User: A loop carrying a phenylalanine sits beside the strands of this site on a HEPN domain-containing protein from Thermocladium. Here are the sequences.

Target: MVRCELEYVNAVRSKIGFDVPPIEEEGTMDEENCFAYAGIYLLGDIYVVYMKDEERVCIEEASTIDEAREVAKRFVKSIC

Starting nanobody: EVQLQASGGGFVQPGGSLRLSCAASGYTLSTYAVGWFRQAPGKEREFVSAIGRGDSTFTYYADSVKGRFTISRDNSKNTVYLQMNSLRAEDTATYYCAPALLFGPSPRLSDYNYWGQGTQVTVSS

The two are predicted to dock like this:
Amino acid sequence: MVRCELEYVNAVRSKIGFDVPPIEEEGTMDEENCFAYAGIYLLGDIYVVYMKDEERVCIEEASTIDEAREVAKRFVKSIC
Amino acid sequence: EVQLQASGGGFVQPGGSLRLSCAASGYTLSTYAVGWFRQAPGKEREFVSAIGRGDSTFTYYADSVKGRFTISRDNSKNTVYLQMNSLRAEDTATYYCAPALLFGPSPRLSDYNYWGQGTQVTVSS
């Protein structure tokens, strides 16, 4: 379930940590006229898909890496 | 906390080139995406370009600089560069770089923190 509430997004952002790299990332390329980016993180036993475009930042939790990958790909495709 | 220092600004004629550097001290810059922004007097700070963290292939440019500016990084020198070619008067601004706290290149000013001092670029005939 996608959540974009500022309080929730900020709480998850602070739990991930400053220097933790994403497991995987998806995004637009230079040739495209749009910006979209998604990063997949492992937080405890769940995957967190951190997604952003020019207007907002949203998060969706996933229980498997395959689910997280599909969330990330779907988001980027939906913007671009 | 990460603090980045932009340098390499100067005076240049229209059509000229300049390379800016963004360097971190005390931190490994390759763990961050880095963004370049610029601010002209009386205007709001605007996005110029961003590069993903050291393993990432993602780069992004504002439409106004595409084809003229190139962002790159040299992890062995702990530095991100902005190569600016075909400079125009409207590129005159103070240029700033900053790390994105949660990865990934972004045009959103709010995704960046720890703004250091900028470097002045002046393009005039």

How does the nanobody sit?

Advisor: CDR3 reaches the target's Arg13, Tyr50 and Lys52, CDR1 meets its Phe18, and CDR2 lies near its Glu25. Numbering is sequential along each chain. All structures and binding effects here are computed and would need testing in the laboratory. Each step alters the template, the best nanobody so far.

User: What happens with Arg53 to Ile, Ser106 to Tyr and Arg108 to Tyr?

Advisor: Predicted binding is reduced. Arg53 in CDR2 lies against the target's Pro21 and Pro22, while CDR3's Ser106 meets target Phe35 and Lys52, and Arg108 meets target Glu54. The variant has no reliable placement; losing two positive charges near an acidic surface may contribute.

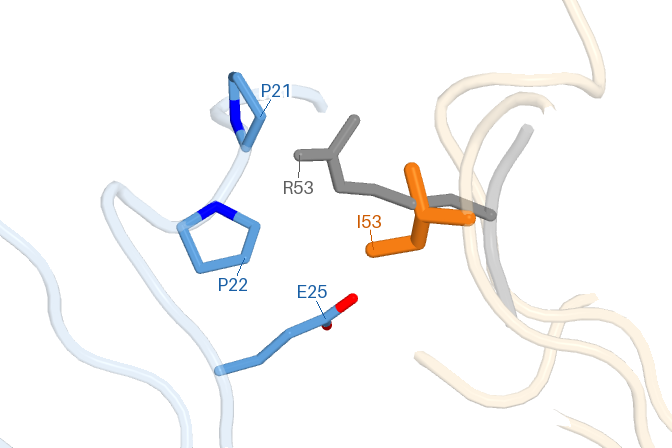
Arg53 to Ile, overlaid near target Pro21, Pro22 and Glu25, with the old side chain gray, the new orange and the target blue. In every panel, a dashed line is a polar contact in that particular model; some don't hold up in repeat predictions, and the text doesn't count them.

User: And Leu101 to Gly, Phe103 to Leu and Asn113 to Asp, all in CDR3?

Advisor: Predicted affinity rises sharply, and this becomes the template. Positions 101 and 113 previously lack steady contacts; now Gly101 grazes target Gly17 and Phe18, and Asp113 forms a salt bridge with target Arg13. Leu103 trades Phe103's contact with target Tyr41 for Arg13 and Ile16, keeping Tyr50 and Lys52. Binder Arg53 also pairs with target Glu25. Smaller side chains may let the loop settle, but no replacement can be credited alone.

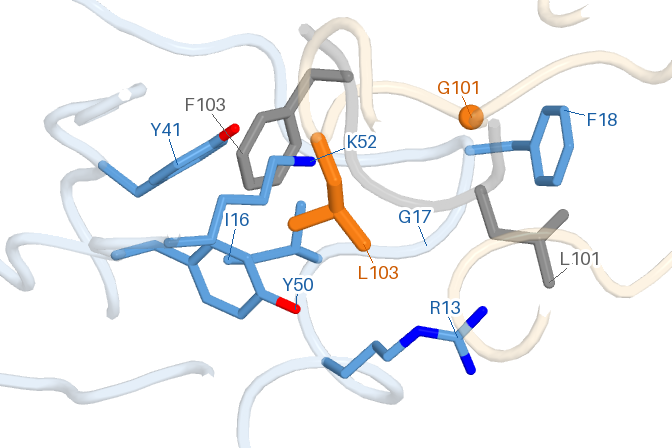
Phe103 to Leu and Leu101 to Gly near target Arg13, Ile16, Phe18 and Tyr50.

User: What about Pro107 to Thr?

Advisor: It is predicted to be very harmful. Pro107 touches target Phe35 and Glu54, whereas threonine keeps only Phe35, and binder Arg108 also leaves Glu54. Proline's rigid ring probably holds this stretch of CDR3 in shape.

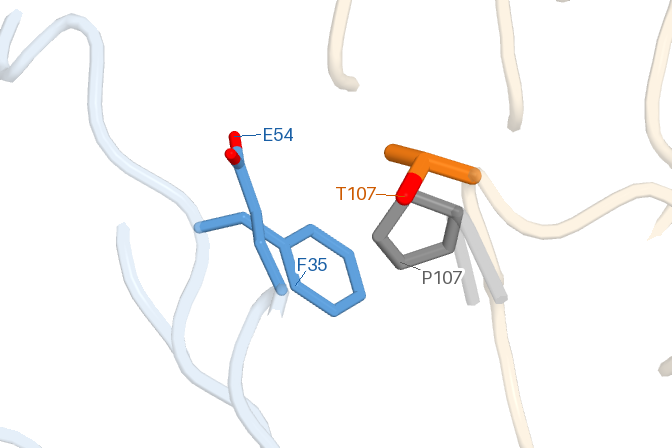
Pro107 to Thr beside target Phe35 and Glu54.

User: Tyr114 to Lys?

Advisor: Predicted binding is greatly reduced. Tyr114, at the end of CDR3, rests against target Phe18, while lysine finds no lasting partner. A flexible, charged chain is probably poor cover for that aromatic ring.

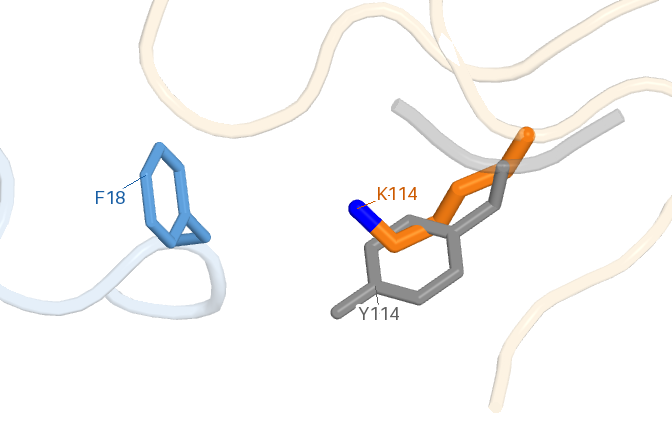
Tyr114 to Lys beside target Phe18.

User: How do Arg53 to Val, Ser106 to Asp and Asp113 to Ile fare?

Advisor: This is a much poorer predicted binder, with no dependable pose. Valine and isoleucine cannot keep the salt bridges to target Glu25 and Arg13, which may outweigh any attraction between Asp106 and target Lys52.

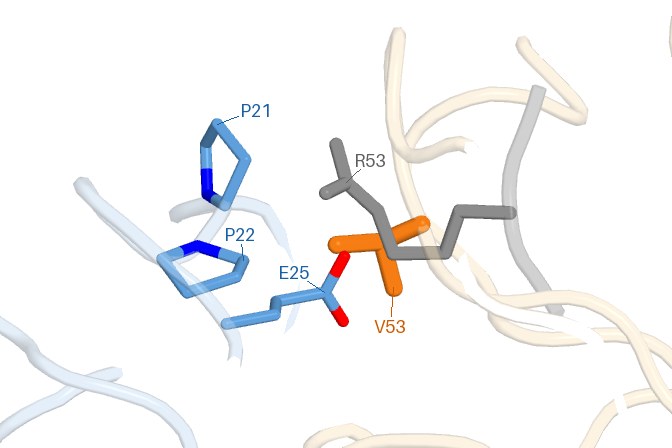
Arg53 to Val near target Pro21, Pro22 and Glu25.

User: Suppose Arg53 goes to Lys, Gly101 to Ser and Leu103 to Ile?

Advisor: Predicted affinity falls steeply, and the placement becomes uncertain. Though these look conservative, lysine has less reach toward target Glu25, serine adds bulk near target Gly17, and isoleucine branches closer to the backbone beside target Tyr50. Any could matter.

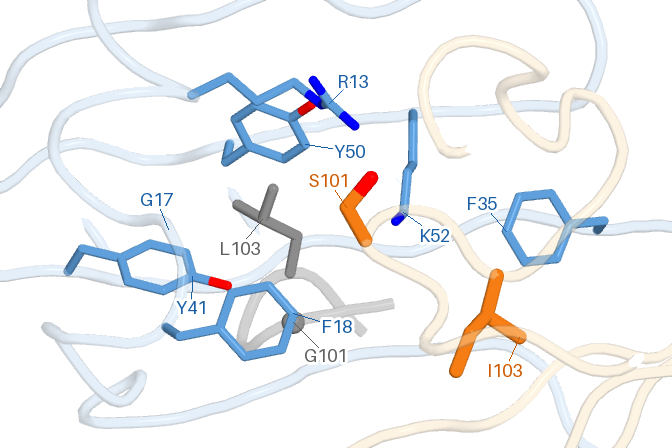
Leu103 to Ile and Gly101 to Ser, overlaid near target Arg13, Gly17, Phe18 and Tyr50.

User: Leu102 to Tyr?

Advisor: Predicted binding is improved, and the template takes Tyr102. Like leucine, it lies along the target loop from Phe18 to Pro21 and makes backbone hydrogen bonds to target Gly17 and Tyr41. It also reaches Pro22, suggesting that the larger ring covers this loop more fully.

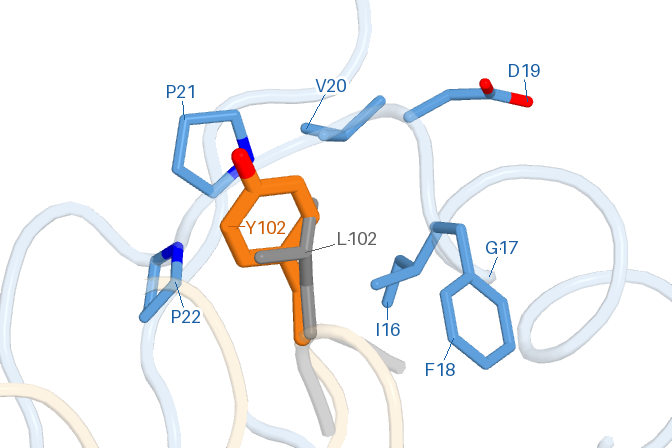
Leu102 to Tyr along the target loop from Ile16 to Pro22.

User: What of Phe58 to Ile, Tyr102 to Leu and Leu103 to Phe?

Advisor: Together they are predicted to be very harmful. In CDR2, Ile58 exchanges target Thr28 and Phe35 for Glu25, Glu26 and Tyr37. Leu102 gives up target Pro22 and the Gly17 bond. Phe103 adds target Tyr41, but binder Ser110, Asp111 and Asp113 all release target Arg13, perhaps a greater loss.

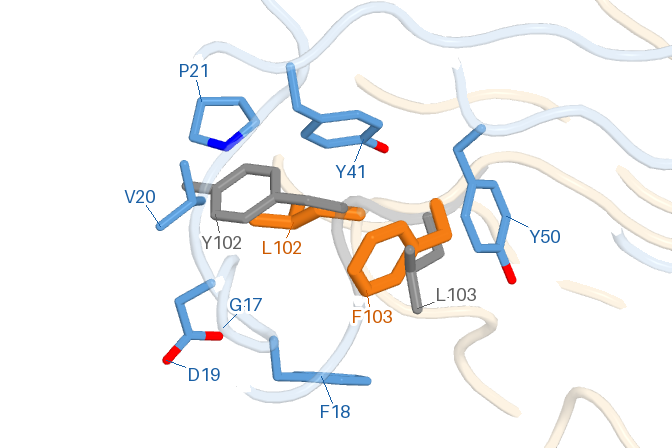
Tyr102 to Leu and Leu103 to Phe near target Phe18, Pro21, Tyr41 and Tyr50.

User: Pro105 to Glu, Arg108 to Gln and Tyr114 to Ile?

Advisor: Predicted affinity drops a long way, and no clear pose emerges. In the template, these positions meet target Tyr37, Glu54 and Phe18 respectively. The step removes a rigid ring, a positive charge and an aromatic face, and their shares cannot be separated.

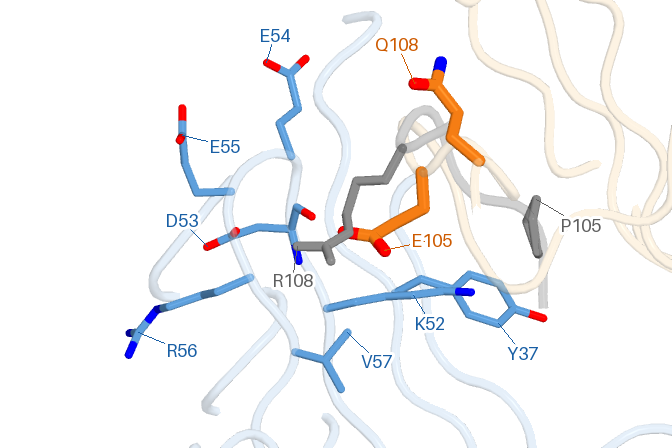
Pro105 to Glu and Arg108 to Gln, overlaid near target Tyr37, Lys52 and Glu54.

User: And Phe58 to Val with Gly101 to Arg?

Advisor: The pair makes a far poorer predicted binder. The pose shifts: Val58 moves from target Gly27, Thr28 and Phe35 to Glu25, Glu26 and Tyr37, and binder Arg53 loses its salt bridge. Arg101 only brushes target Arg13, where its bulk and like charge may be unwelcome.

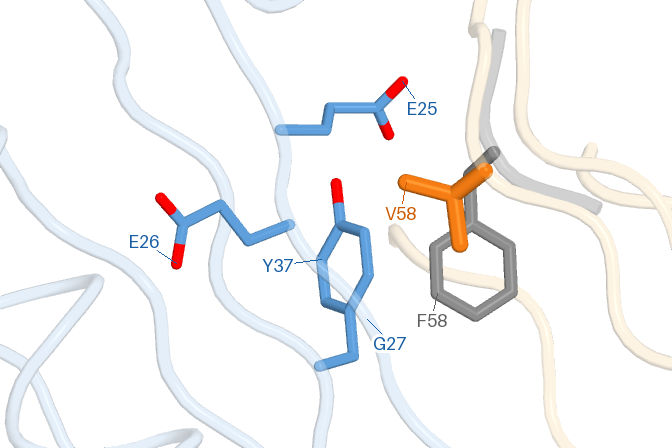
Phe58 to Val near target Glu25, Glu26 and Tyr37, with the old binder overlaid on the new pose.

User: What do Tyr32 to Arg and Arg108 to Trp do?

Advisor: They reduce predicted binding substantially. In CDR1, Arg32 still touches target Phe18, while Trp108 extends Arg108's footprint to target Asp53 and Val57. Binder Asp111 even gains salt bridges. These contacts do not explain the decline, though ring packing at 32 or charge at 108 may be missed.

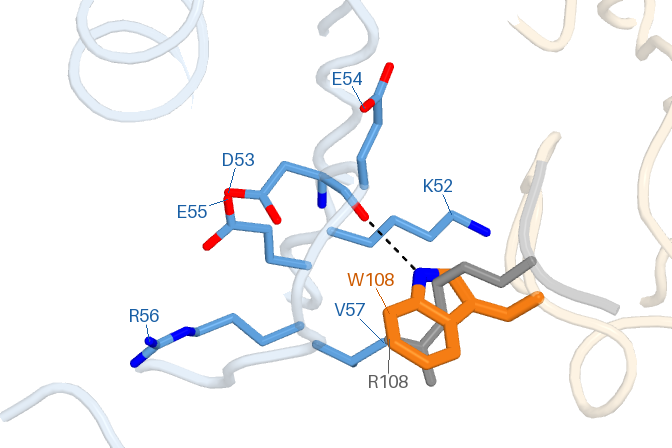
Arg108 to Trp beside target residues Lys52 to Val57.

User: Asp55 to Gly and Leu109 to Pro?

Advisor: These are predicted to be helpful, and both enter the template. Neither position contacts the target steadily, before or after, but binder Thr59 gains a hydrogen bond to target Asp30, and Arg108 rests against target Glu55. The effect is presumably indirect, perhaps through less negative charge in CDR2 or a stiffer CDR3.

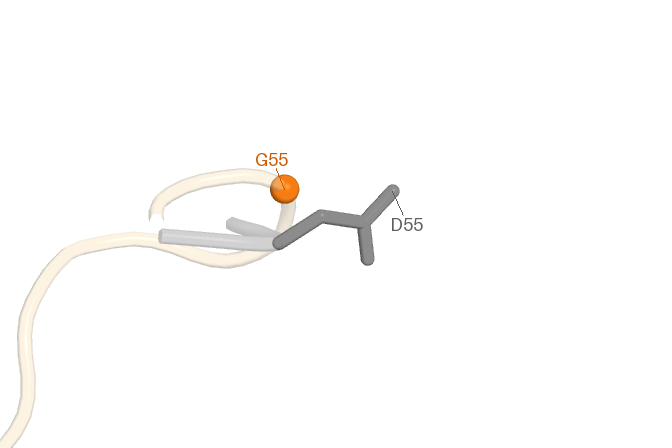
Asp55 to Gly, with no target residue near enough to draw.

User: How about Ser56 to Thr, Leu103 to Phe and Arg108 to Lys?

Advisor: Predicted binding is much reduced. Thr56, like serine, only skims target Glu25. Lys108 swaps packing along target Glu54 to Arg56 for a hydrogen bond to Glu55's backbone, so charge alone may not suffice. Phe103 adds target Tyr41, while binder Tyr102 loses its hold on target Gly17 and Pro22.

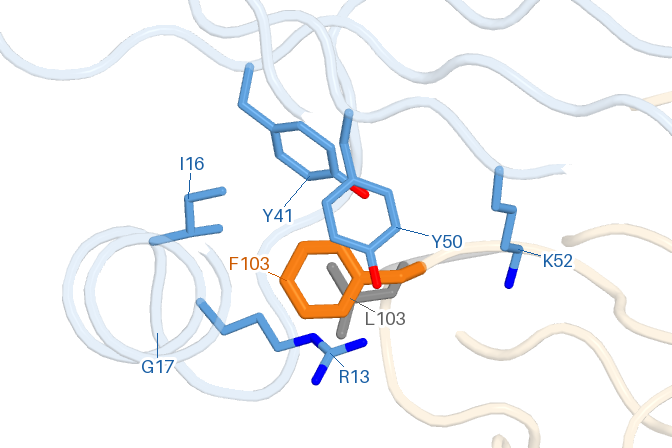
Leu103 to Phe among target Arg13, Ile16, Tyr41 and Tyr50.

User: Ala100 to Gln, Leu103 to Phe and Tyr114 to Ser?

Advisor: Predicted affinity falls markedly. Gln100 adds only glancing contacts with target Arg13 and Lys52, and Ser114 abandons target Phe18. Phe103 spreads onto target Gly17 and Tyr41, and binder Tyr102 again loses its Gly17 bond, hinting at crowding.

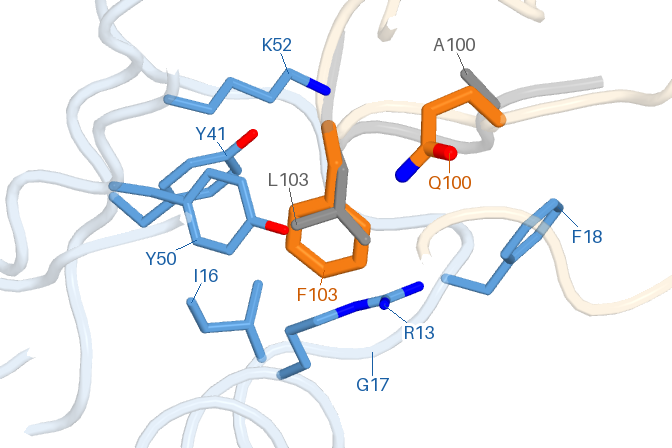
Leu103 to Phe and Ala100 to Gln near target Arg13, Gly17, Phe18 and Tyr41.

User: Phe58 to Ser, Gly104 to Glu and Tyr112 to Gln?

Advisor: The result is a much poorer predicted binder without a trustworthy pose. In the template, Phe58 covers target Glu25 to Gly27 and Tyr37, Gly104's backbone bonds to target Lys52, and Tyr112 grazes target Arg13. Serine offers little cover, and glutamate may not fit in glycine's place.

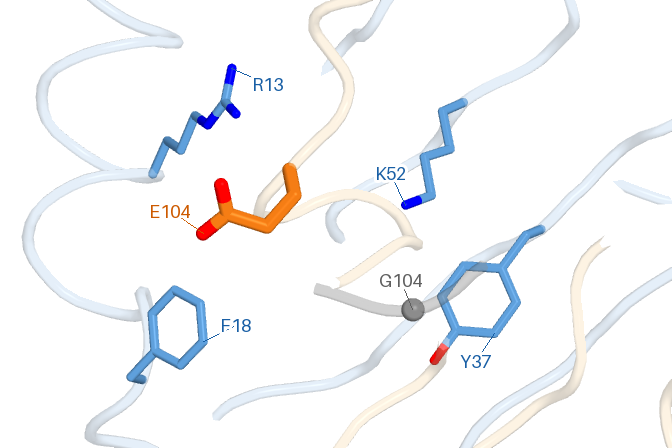
Gly104 to Glu, overlaid near target Tyr37 and Lys52.

User: And Pro99 to Ile, Tyr102 to Asn and Leu103 to Ile?

Advisor: Predicted binding is strongly reduced. Ile99 has less contact with target Phe18 than proline does, and Ile103 loses target Ile16. Asn102 hydrogen-bonds to the target loop but leaves Asp19 through Pro22 uncovered, suggesting that polar bonds cannot substitute for the ring's packing.

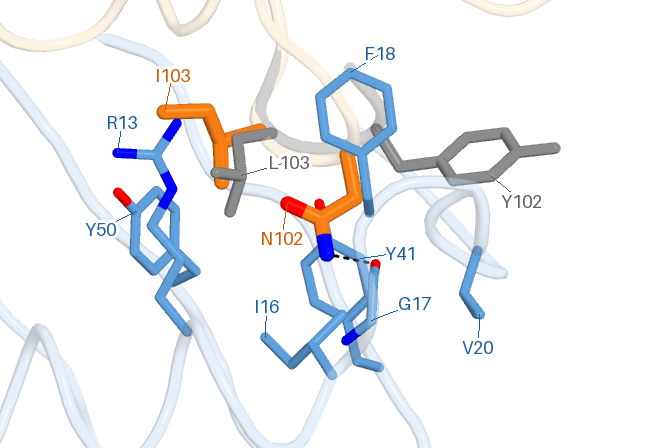
Tyr102 to Asn and Leu103 to Ile near target Ile16, Phe18, Val20 and Tyr50.

User: Which design comes out best?

Advisor: The template carrying Gly55, Gly101, Tyr102, Leu103, Pro109 and Asp113. It is a far better predicted binder than the start, with a confidently modelled interface.

Its sequence: EVQLQASGGGFVQPGGSLRLSCAASGYTLSTYAVGWFRQAPGKEREFVSAIGRGGSTFTYYADSVKGRFTISRDNSKNTVYLQMNSLRAEDTATYYCAPAGYLGPSPRPSDYDYWGQGTQVTVSS

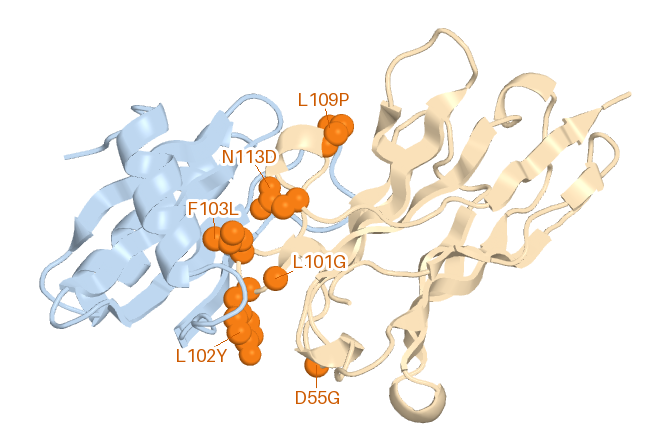
The whole complex, target pale blue and binder pale orange, with side chains that differ from the start as orange spheres.

User: So what does this target want?

Advisor: The predictions favor rings around the target's Phe18 loop: binder Tyr102 along it, with Tyr32, Pro99 and Tyr114 against Phe18 itself. They also favor Pro107 beside target Phe35. Single replacements support Tyr102, Pro107 and Tyr114 directly.

Less certainly, because the evidence comes from combined replacements, they favor leucine at binder 103 against target Ile16 and Tyr50, glycines at 101 and 104, and Phe58 over the target's Glu25 strand. Charges are best matched, with binder Asp113 facing target Arg13, and binder Arg53 and Arg108 facing target Glu25 and Glu54. The predictions argue against crowding CDR3 positions 101, 103 and 104, removing those charges, or trading the rings around Phe18 for polar side chains.